The target is the chromate resistance protein from the TACK group, possibly a single domain of it.

Target sequence: MGAALSQYLSPGHGTFVGDYGLRWVTRRFVHVDRTASAWLIKKFVDKEAEFVFINYPREKPGPKHGTPFDIEGAKLGHRDGKCTLEVIVEEYDIDDPIVKKIAQIVHAADIEGELHKVPEAAGIRAVFSGLRLIAKDDYEALEIGFKIWDSIYAYLKA

Starting binder sequence: QSREEKLELVDVLEKIIAKYPDDPEKAADAVEEAVENSPVGDDYPFQNVAQKAVEGRLDEAKQMLAAYRSVLEQ

The two are predicted to dock like this:
């Protein structure tokens, strides 16, 4: 938590919440960055996070959906050559060296022409591309994706 | 049954994309309509194909259809 935002978050208070309560909203058909971003939010920002997926651009994010990420107009989205996960790391001042390694993997797997820059990127991209073919919806894709990112975190920590 | 219906939709969508090589907006509209009107169109990959087509990413839509065909044929 940043010092300016954490003034209210003393011991004994509830879970940190995003700008629009416990819900977070992004575009359907999750892949590498959005699964990793949702994972980071759940594990490091808001352990009570709930995720909503909309048919952007036919549906636009609004207060009823939650805090937007990786969707047009969102503060937590691609900017300055950074992927959404990297932006979340910056905005929430996440100081975890394993998360920083994951951010490099996600960046390389998500950004056109950078796939070969990190050894894990091609494999990770293949796994999440296949997940789009077998998952029944974004909720299942995210559930499986969380286990995958937990596994990557454990691997990198060892 | 359901697998056969899904393979049929793959064929239909590939034919639509091939039918309008010089009119990607018309191809996208027809893809979206075919997915919406199909009894198996609610499948996650078909919804994604329709979204790719609407975004003007027809080559990616074709790649996803070929990949999904391979999954369905297993």
């Amino acid at each position: 938590m940043g010092a300016a935002l954490s003034q209210y978050l003393s011991p004994g208070h509830g879970t940190f919440v995003g700008d629009y309560g416990l819900r977070w909203v992004t575009r359907r058909f999750v892949h590498v960055d959005r699964t990793a971003s949702a994972w980071l939010i759940k594990k490091f920002v808001d352990k009570e996070a709930e995720f909503v997926f909309i048919n952007y651009p036919r549906e636009k994010p609004g207060p009823k959906h939650g805090t937007p990420f990786d969707i047009e107009g969102a503060k937590l989205g691609h900017r300055d050559g950074k992927c959404t996960l990297e932006v979340i790391v910056e905005e929430y001042d996440i100081d975890d060296p394993i998360v920083k390694k994951i951010a490099q993997i996600v960046h390389a797997a998500d950004i056109e022409g950078e796939l070969h820059k990190v050894p894990e990127a091609a494999g990770i991209r293949a796994v999440f591309s296949g997940l789009r073919l077998i998952a029944k919806d974004d909720y299942e894709a995210l559930e499986i994706g969380f286990k995958i990112w937990d596994s990557i975190y454990a691997y990198l920590k060892a | 049954q359901s697998r056969e219906e899904k393979l049929e939709l793959v064929d239909v969508l590939e034919k639509i994309i091939a039918k309008y090589p010089d009119d990607p907006e018309k191809a996208a509209d027809a893809v979206e309509e075919a997915v919406e009107n199909s009894p198996v169109g609610d499948d996650y990959p078909f919804q994604n194909v329709a979204q790719k087509a609407v975004e003007g990413r027809l080559d990616e839509a074709k790649q996803m259809l070929a990949a999904y065909r391979s999954v369905l044929e297993q």

All structures and effects described here are computed predictions, unverified by experiment.

With Y44A+P45L+K52E+A67L, the binder was expected to bind far less tightly than the starting design. No reliable complex emerged. In helix 3, binder Y44 had lain against target F29, R132 and the A135–D138 stretch, hydrogen-bonding to D138. Alanine offers neither ring nor hydroxyl, a plausible cause, although the changes at binder P45 and A67 also altered residues touching target L133.

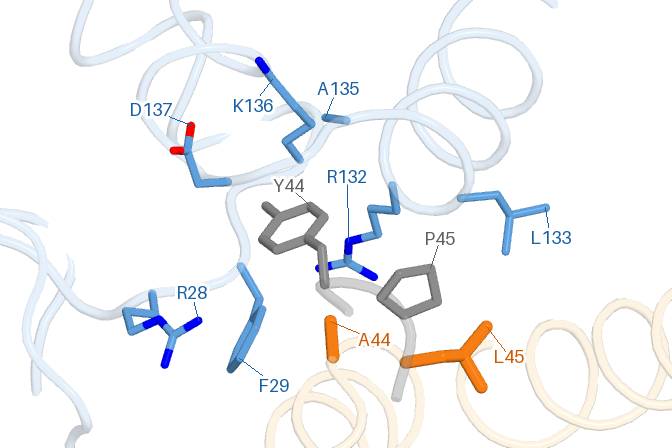
Y44A+P45L near target F29, R132 and L133, with old side chains in gray, new ones in orange and target residues in blue. In every panel, a dashed line is a polar contact in that particular model; the discussion ignores those that don't recur across predictions.

In the presence of K52E+M64F+A67E, predicted binding appeared diminished. Binder E52 turned a like-charge encounter with target R132 into a salt bridge, and binder F64 rested against target R132 and L133. However, binder P45 lost its contact with that leucine, and binder E67 put a charge against it, which may have outweighed the gains.

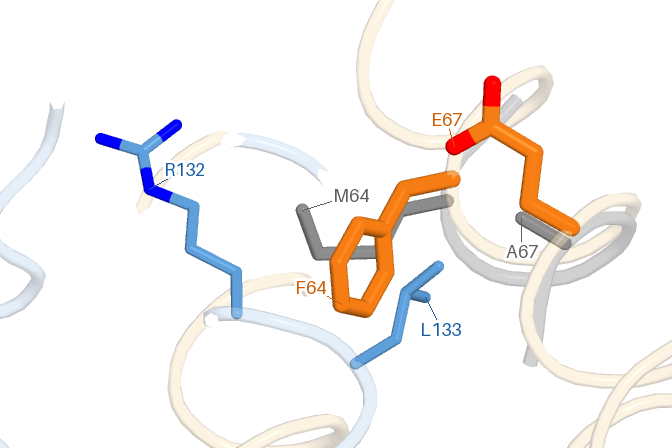
M64F+A67E beside target R132 and L133.

Engineered into the starting design, P45Q+V54P+Y68R greatly loosened predicted binding. Binder Q45 gained hydrogen bonds to the target backbone at R132, L133 and A135, but binder Y44 lost target R132 and binder V71 lost target L133. Proline at binder position 54 may also have distorted helix 3, since it lacks a backbone hydrogen-bond donor.

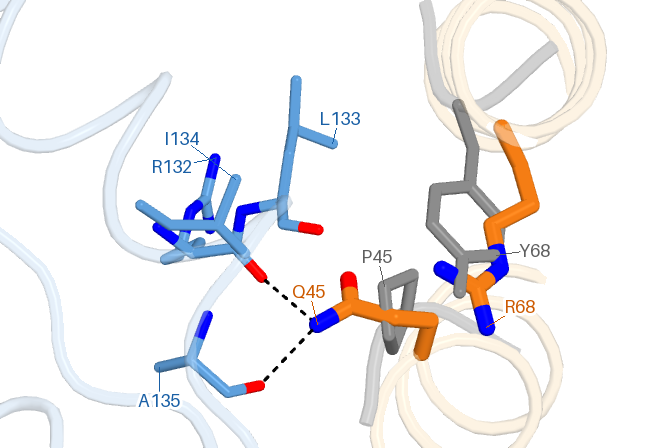
P45Q+Y68R near target R132, L133 and A135.

The next mutant, Y44L+V71A, tended to bind much worse in the model. It found no dependable docking position. Both replacements were nonpolar but smaller, probably leaving too little surface where binder Y44 had met target F29 and its neighbors, and where binder V71 had met target L133.

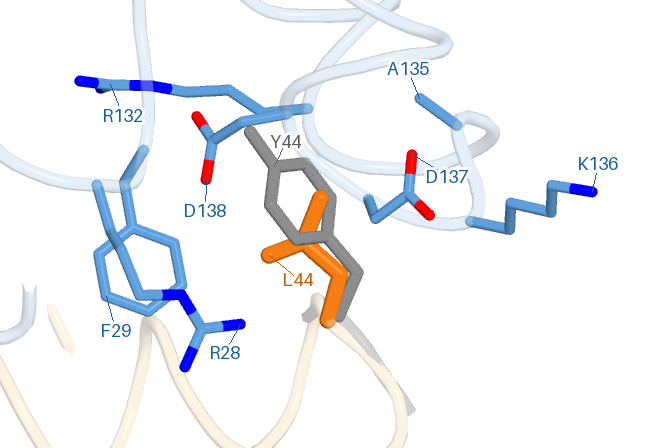
Y44L overlaid on the earlier pose, near target F29, R132 and D138.

With Y44A+Q47L+Q51M+M64K, the binder was expected to bind far less tightly. Its placement became uncertain. Besides removing the tyrosine, this mutant replaced both binder glutamines touching target F29, and methionine could not supply the side-chain hydrogen bond that binder Q51 had made to the backbone of target Y56.

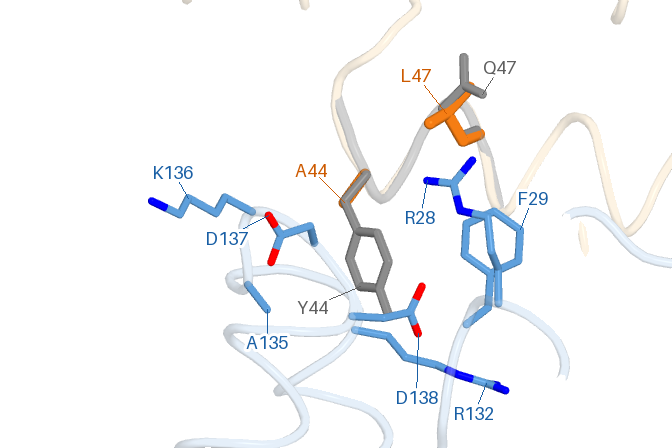
Y44A+Q47L overlaid on the earlier pose, near target F29 and D138.

In the presence of E32S+N48R, modelled binding appeared sharply diminished. No convincing arrangement was found. Serine removed the charge that had paired binder E32, in helix 2, with target R58. Arginine at binder position 48, which had touched target F29, may also have been repelled by the nearby target R132.

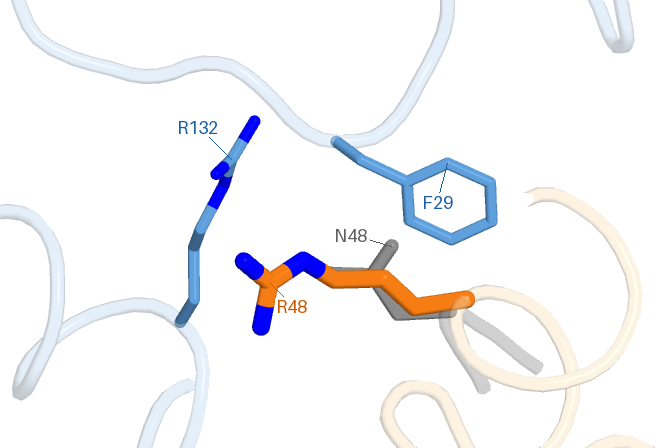
N48R beside target F29 and R132.

Introducing Q47Y+Y68N greatly loosened predicted binding. The complex could not be placed reliably. A tyrosine might have crowded target F29 where binder Q47 had fitted. Binder Y68 had only grazed target L133, so any cost there may have involved the binder's own fold.

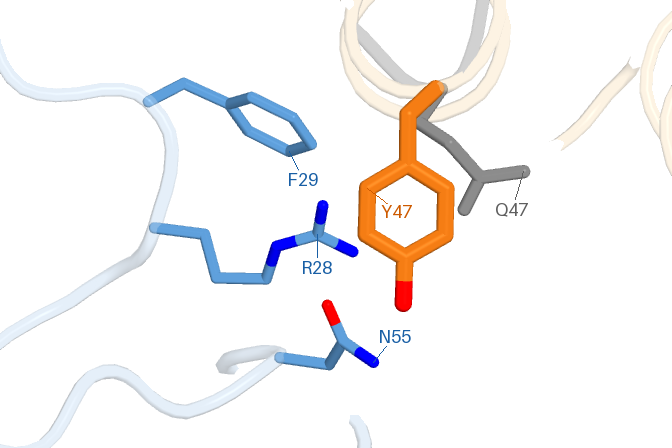
Q47Y overlaid on the earlier pose, near target R28, F29 and N55.

The mutant E32S+Q51N+Y68H tended to bind much worse in the model. It too lacked a trustworthy pose. It removed binder E32's charge pairing with target R58, shortened the binder amide reaching the backbone of target Y56, and replaced binder Y68 in helix 4. Their effects could not be separated.

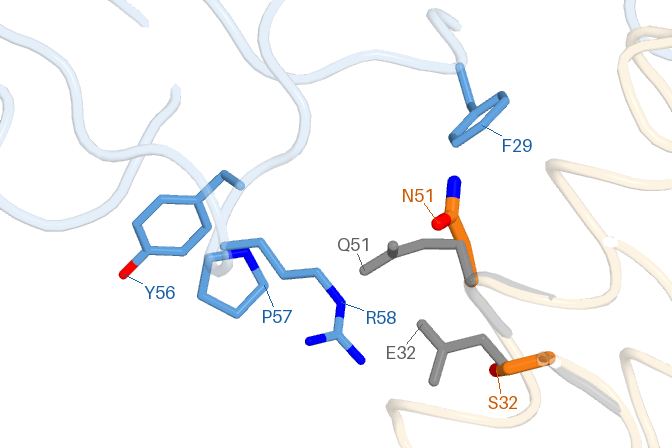
Q51N+E32S overlaid on the earlier pose, near target F29, Y56 and R58.

With Y44F+Q47N+Q51H+A67G, the binder was expected to bind far less tightly. Its docking was again unresolved. Phenylalanine kept the ring of binder Y44 but lacked the hydroxyl suited to target D138. That loss may have mattered, though the accompanying changes also altered residues facing target F29 and L133.

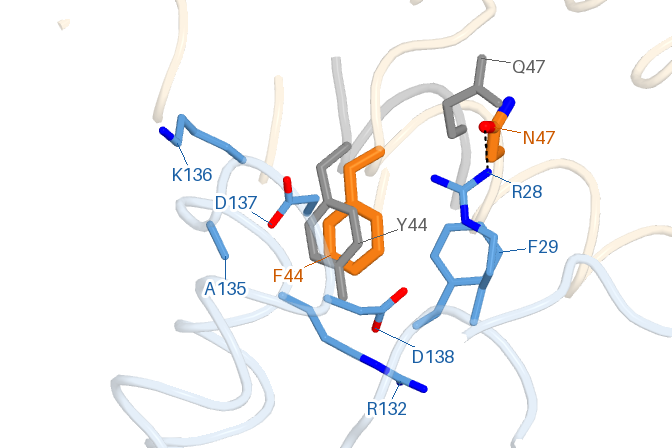
Y44F+Q47N near target F29, R132 and D138.

In the presence of Q47G+N48L+Q51N+S70G, predicted binding appeared enhanced. This mutant became the best design so far. Binder L48 lay against both target F29 and R132, plausibly because leucine suits an aromatic ring and the hydrocarbon stem of arginine. Binder G47 only brushed target F29, and binder G70 made no steady contact.

Binder N51 retained the hydrogen bond to the backbone of target Y56, so Q51N was tolerable in this company. Elsewhere, binder V54 settled against target P57 and R58, and binder D29 gained a salt bridge to that arginine. The smaller side chains may have let helix 3 sit closer.

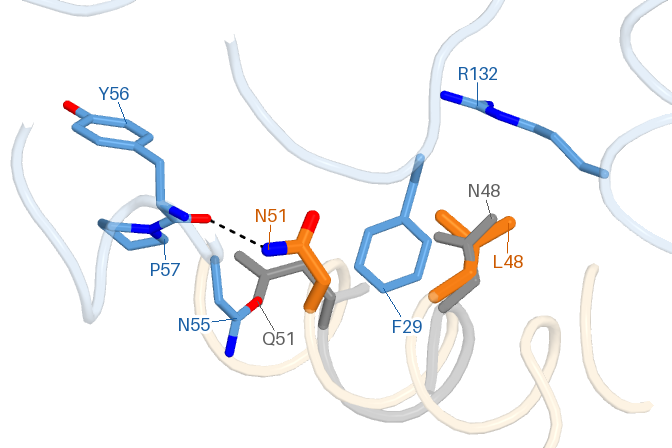
Q51N+N48L near target F29, Y56 and R132.

Engineered into this new best design, Y44R+P45W+L48T+E55K greatly loosened predicted binding. No credible complex remained. Positive charges arrived at binder position 44, near target R132 and K136, and at binder position 55, near target R27. Repulsion was plausible, as was poorer coverage of target F29 by binder T48.

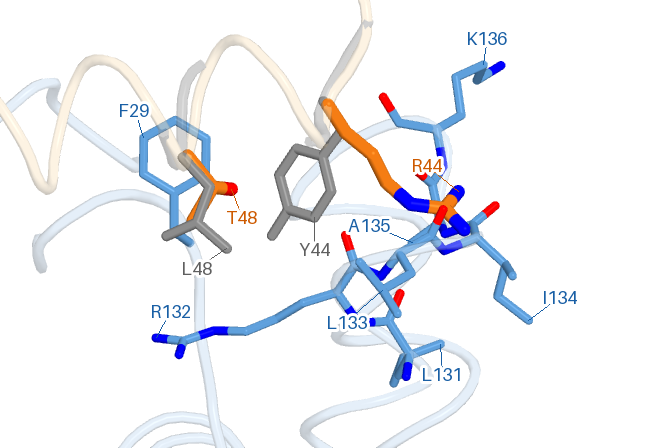
Y44R+L48T overlaid on the earlier pose, near target F29, R132 and K136.

The mutant P45A+G47Q+L48H tended to leave predicted binding about the same, and was not kept. Binder H48 covered target F29 and R132 as leucine had, and binder Q47 regained contact with target F29. Binder A45 no longer held target L133, and binder D29 lost its salt bridge to target R58. Gains and losses may have balanced.

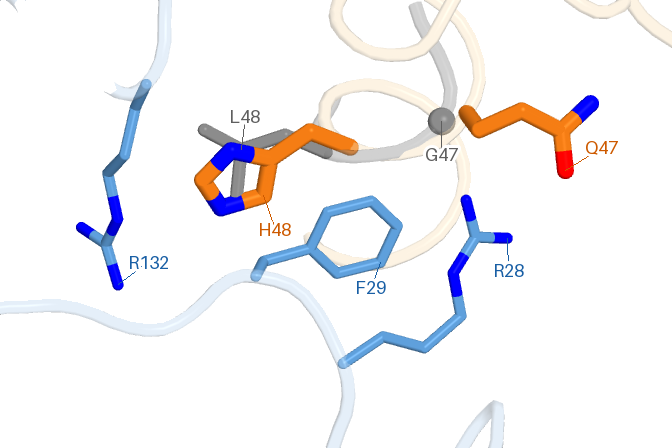
L48H+G47Q beside target R28, F29 and R132.

With Y44K+G47A+N51E, the binder was expected to bind far less tightly. The model could not position it with confidence. Lysine lacked the broad face of binder Y44, and a charged glutamate could not donate a hydrogen bond as binder N51 could, possibly losing the link to the backbone of target Y56.

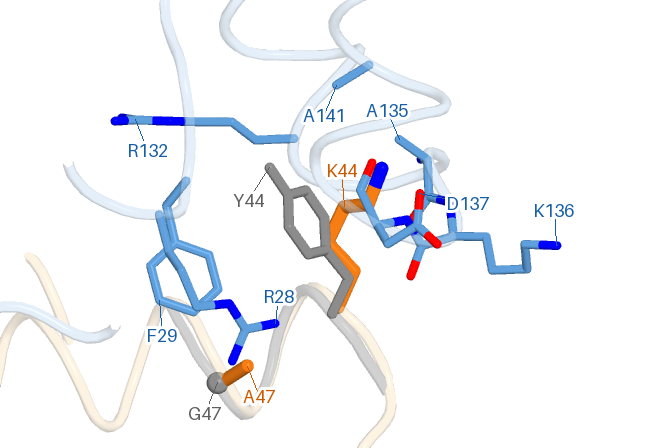
Y44K+G47A overlaid on the earlier pose, near target F29, R132 and K136.

In the presence of P45I+K52L+V54I, modelled binding appeared essentially unaffected, so the best design so far stood. Binder L52 removed the like charge near target R132, binder I54 kept valine's contacts with target P57 and R58, and binder M64 gained contact with target L133. Perhaps offsetting this, binder I45 only skimmed the target, binder Y44 lost target R132, and binder D29 lost target R58.

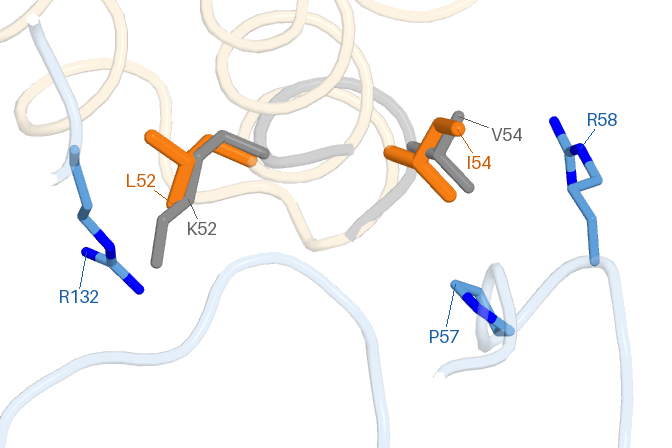
V54I+K52L near target P57, R58 and R132.

Engineered into the best design so far, F46L+M64T tightened predicted binding, and both changes were carried forward. The contacts did not explain the gain. Binder position 46 had no steady target contact before or after, binder T64 only grazed target L133, and binder A67 lost its contact with that leucine. An effect on the binder's internal packing was possible.

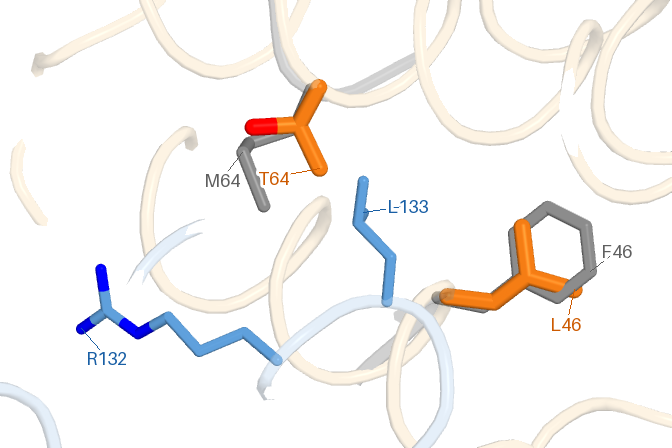
M64T+F46L with target R132 and L133.

Adding D42S+K52L+E55M tended to improve predicted binding, and this mutant became the best design so far. Binder M55 lay against target Y56 and P57, which glutamate had only brushed, and its flexible nonpolar chain probably suited those rings. Binder L52 removed the like charge near target R132, though K52L had brought no net gain in an earlier combination. Binder S42, in a loop, made no steady contact, while binder R57 came near the similarly charged target R27.

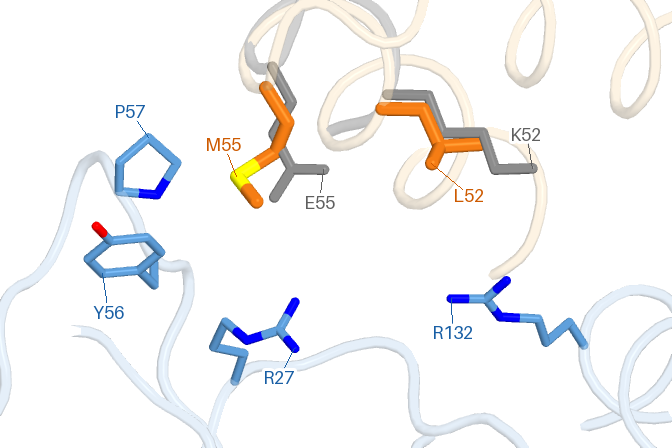
E55M+K52L near target Y56, P57 and R132.

With Y44K+P45L+L48R, the binder was expected to bind far less tightly. A reliable pose was lost. Binder Y44 and L48 had both covered target F29 and R132, and replacing them with positive side chains probably traded that fit for repulsion.

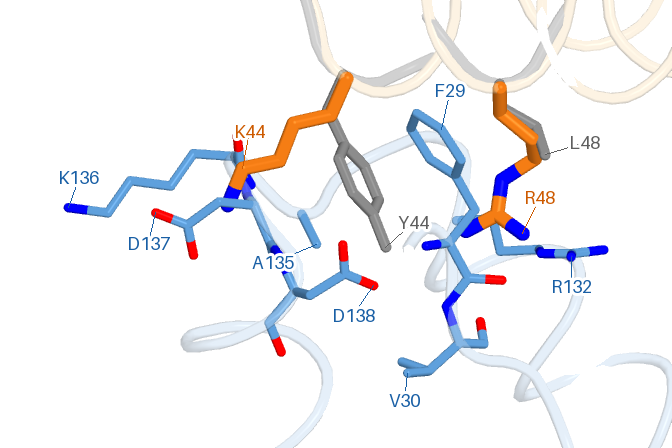
Y44K+L48R overlaid on the earlier pose, near target F29, R132 and K136.

In the presence of P45R+N51H+V54I, predicted binding appeared diminished. Binder R45 hydrogen-bonded to the target backbone at L133 and A135, but binder Y44 lost target R132 and A135. As with P45Q, new backbone bonds came with poorer tyrosine packing. Binder H51 kept the bond to target Y56 but lacked the one binder N51 had by now formed with target N55, while binder I54 preserved valine's contacts.

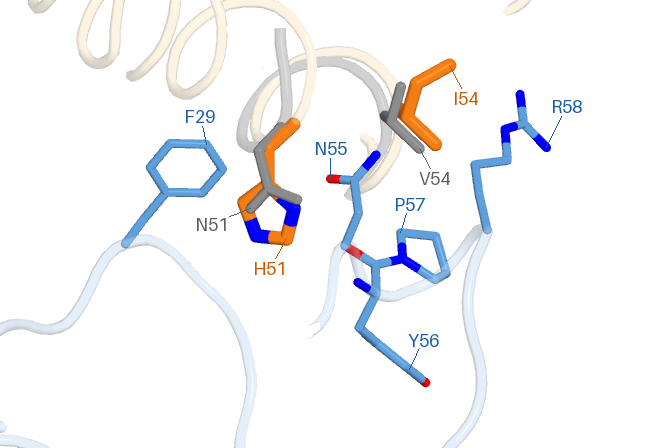
N51H+V54I near target F29, N55, Y56 and P57.

The best design overall carried D42S+F46L+Q47G+N48L+Q51N+K52L+E55M+M64T+S70G. It was predicted to bind far better than the starting design, with a confidently modelled interface.

Final binder sequence: QSREEKLELVDVLEKIIAKYPDDPEKAADAVEEAVENSPVGSDYPLGLVANLAVMGRLDEAKQTLAAYRGVLEQ

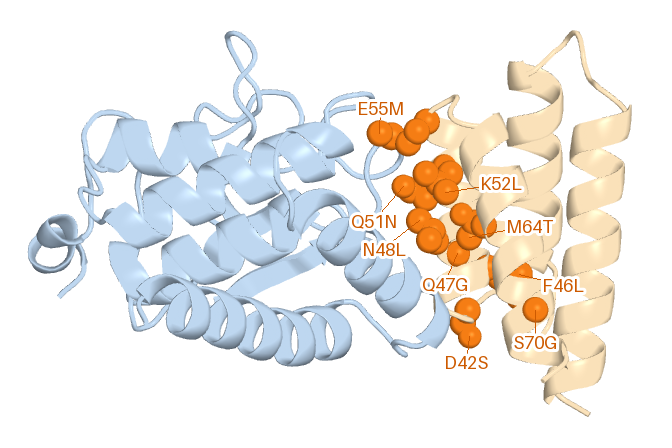
The whole final complex, with the target in pale blue, the binder in pale orange and side chains that differ from the start as orange spheres.

The predictions favored a binder whose helix 3 carried most of the interface. They favored tyrosine at binder position 44, lying across target F29, R132 and A135–D138 and hydrogen-bonding to D138. Every mutant replacing it fared far worse, although none changed it alone. Binder position 48 suited leucine, or histidine, against target F29 and R132, and position 51 suited a short amide bonding to target N55 and the backbone of target Y56. Glycine or glutamine served at binder position 47.

Around this core, the predictions favored nonpolar binder residues: V54 and M55 on the target's Y56–R58 loop, and P45, A67 and V71 around target L133. Acidic binder D29 and E32 complemented target R58. The combinations to avoid, by these predictions, were those that put positive charge at binder position 44 or 48, long polar side chains at 45 or proline at 54, or that replaced binder E32 or Y68.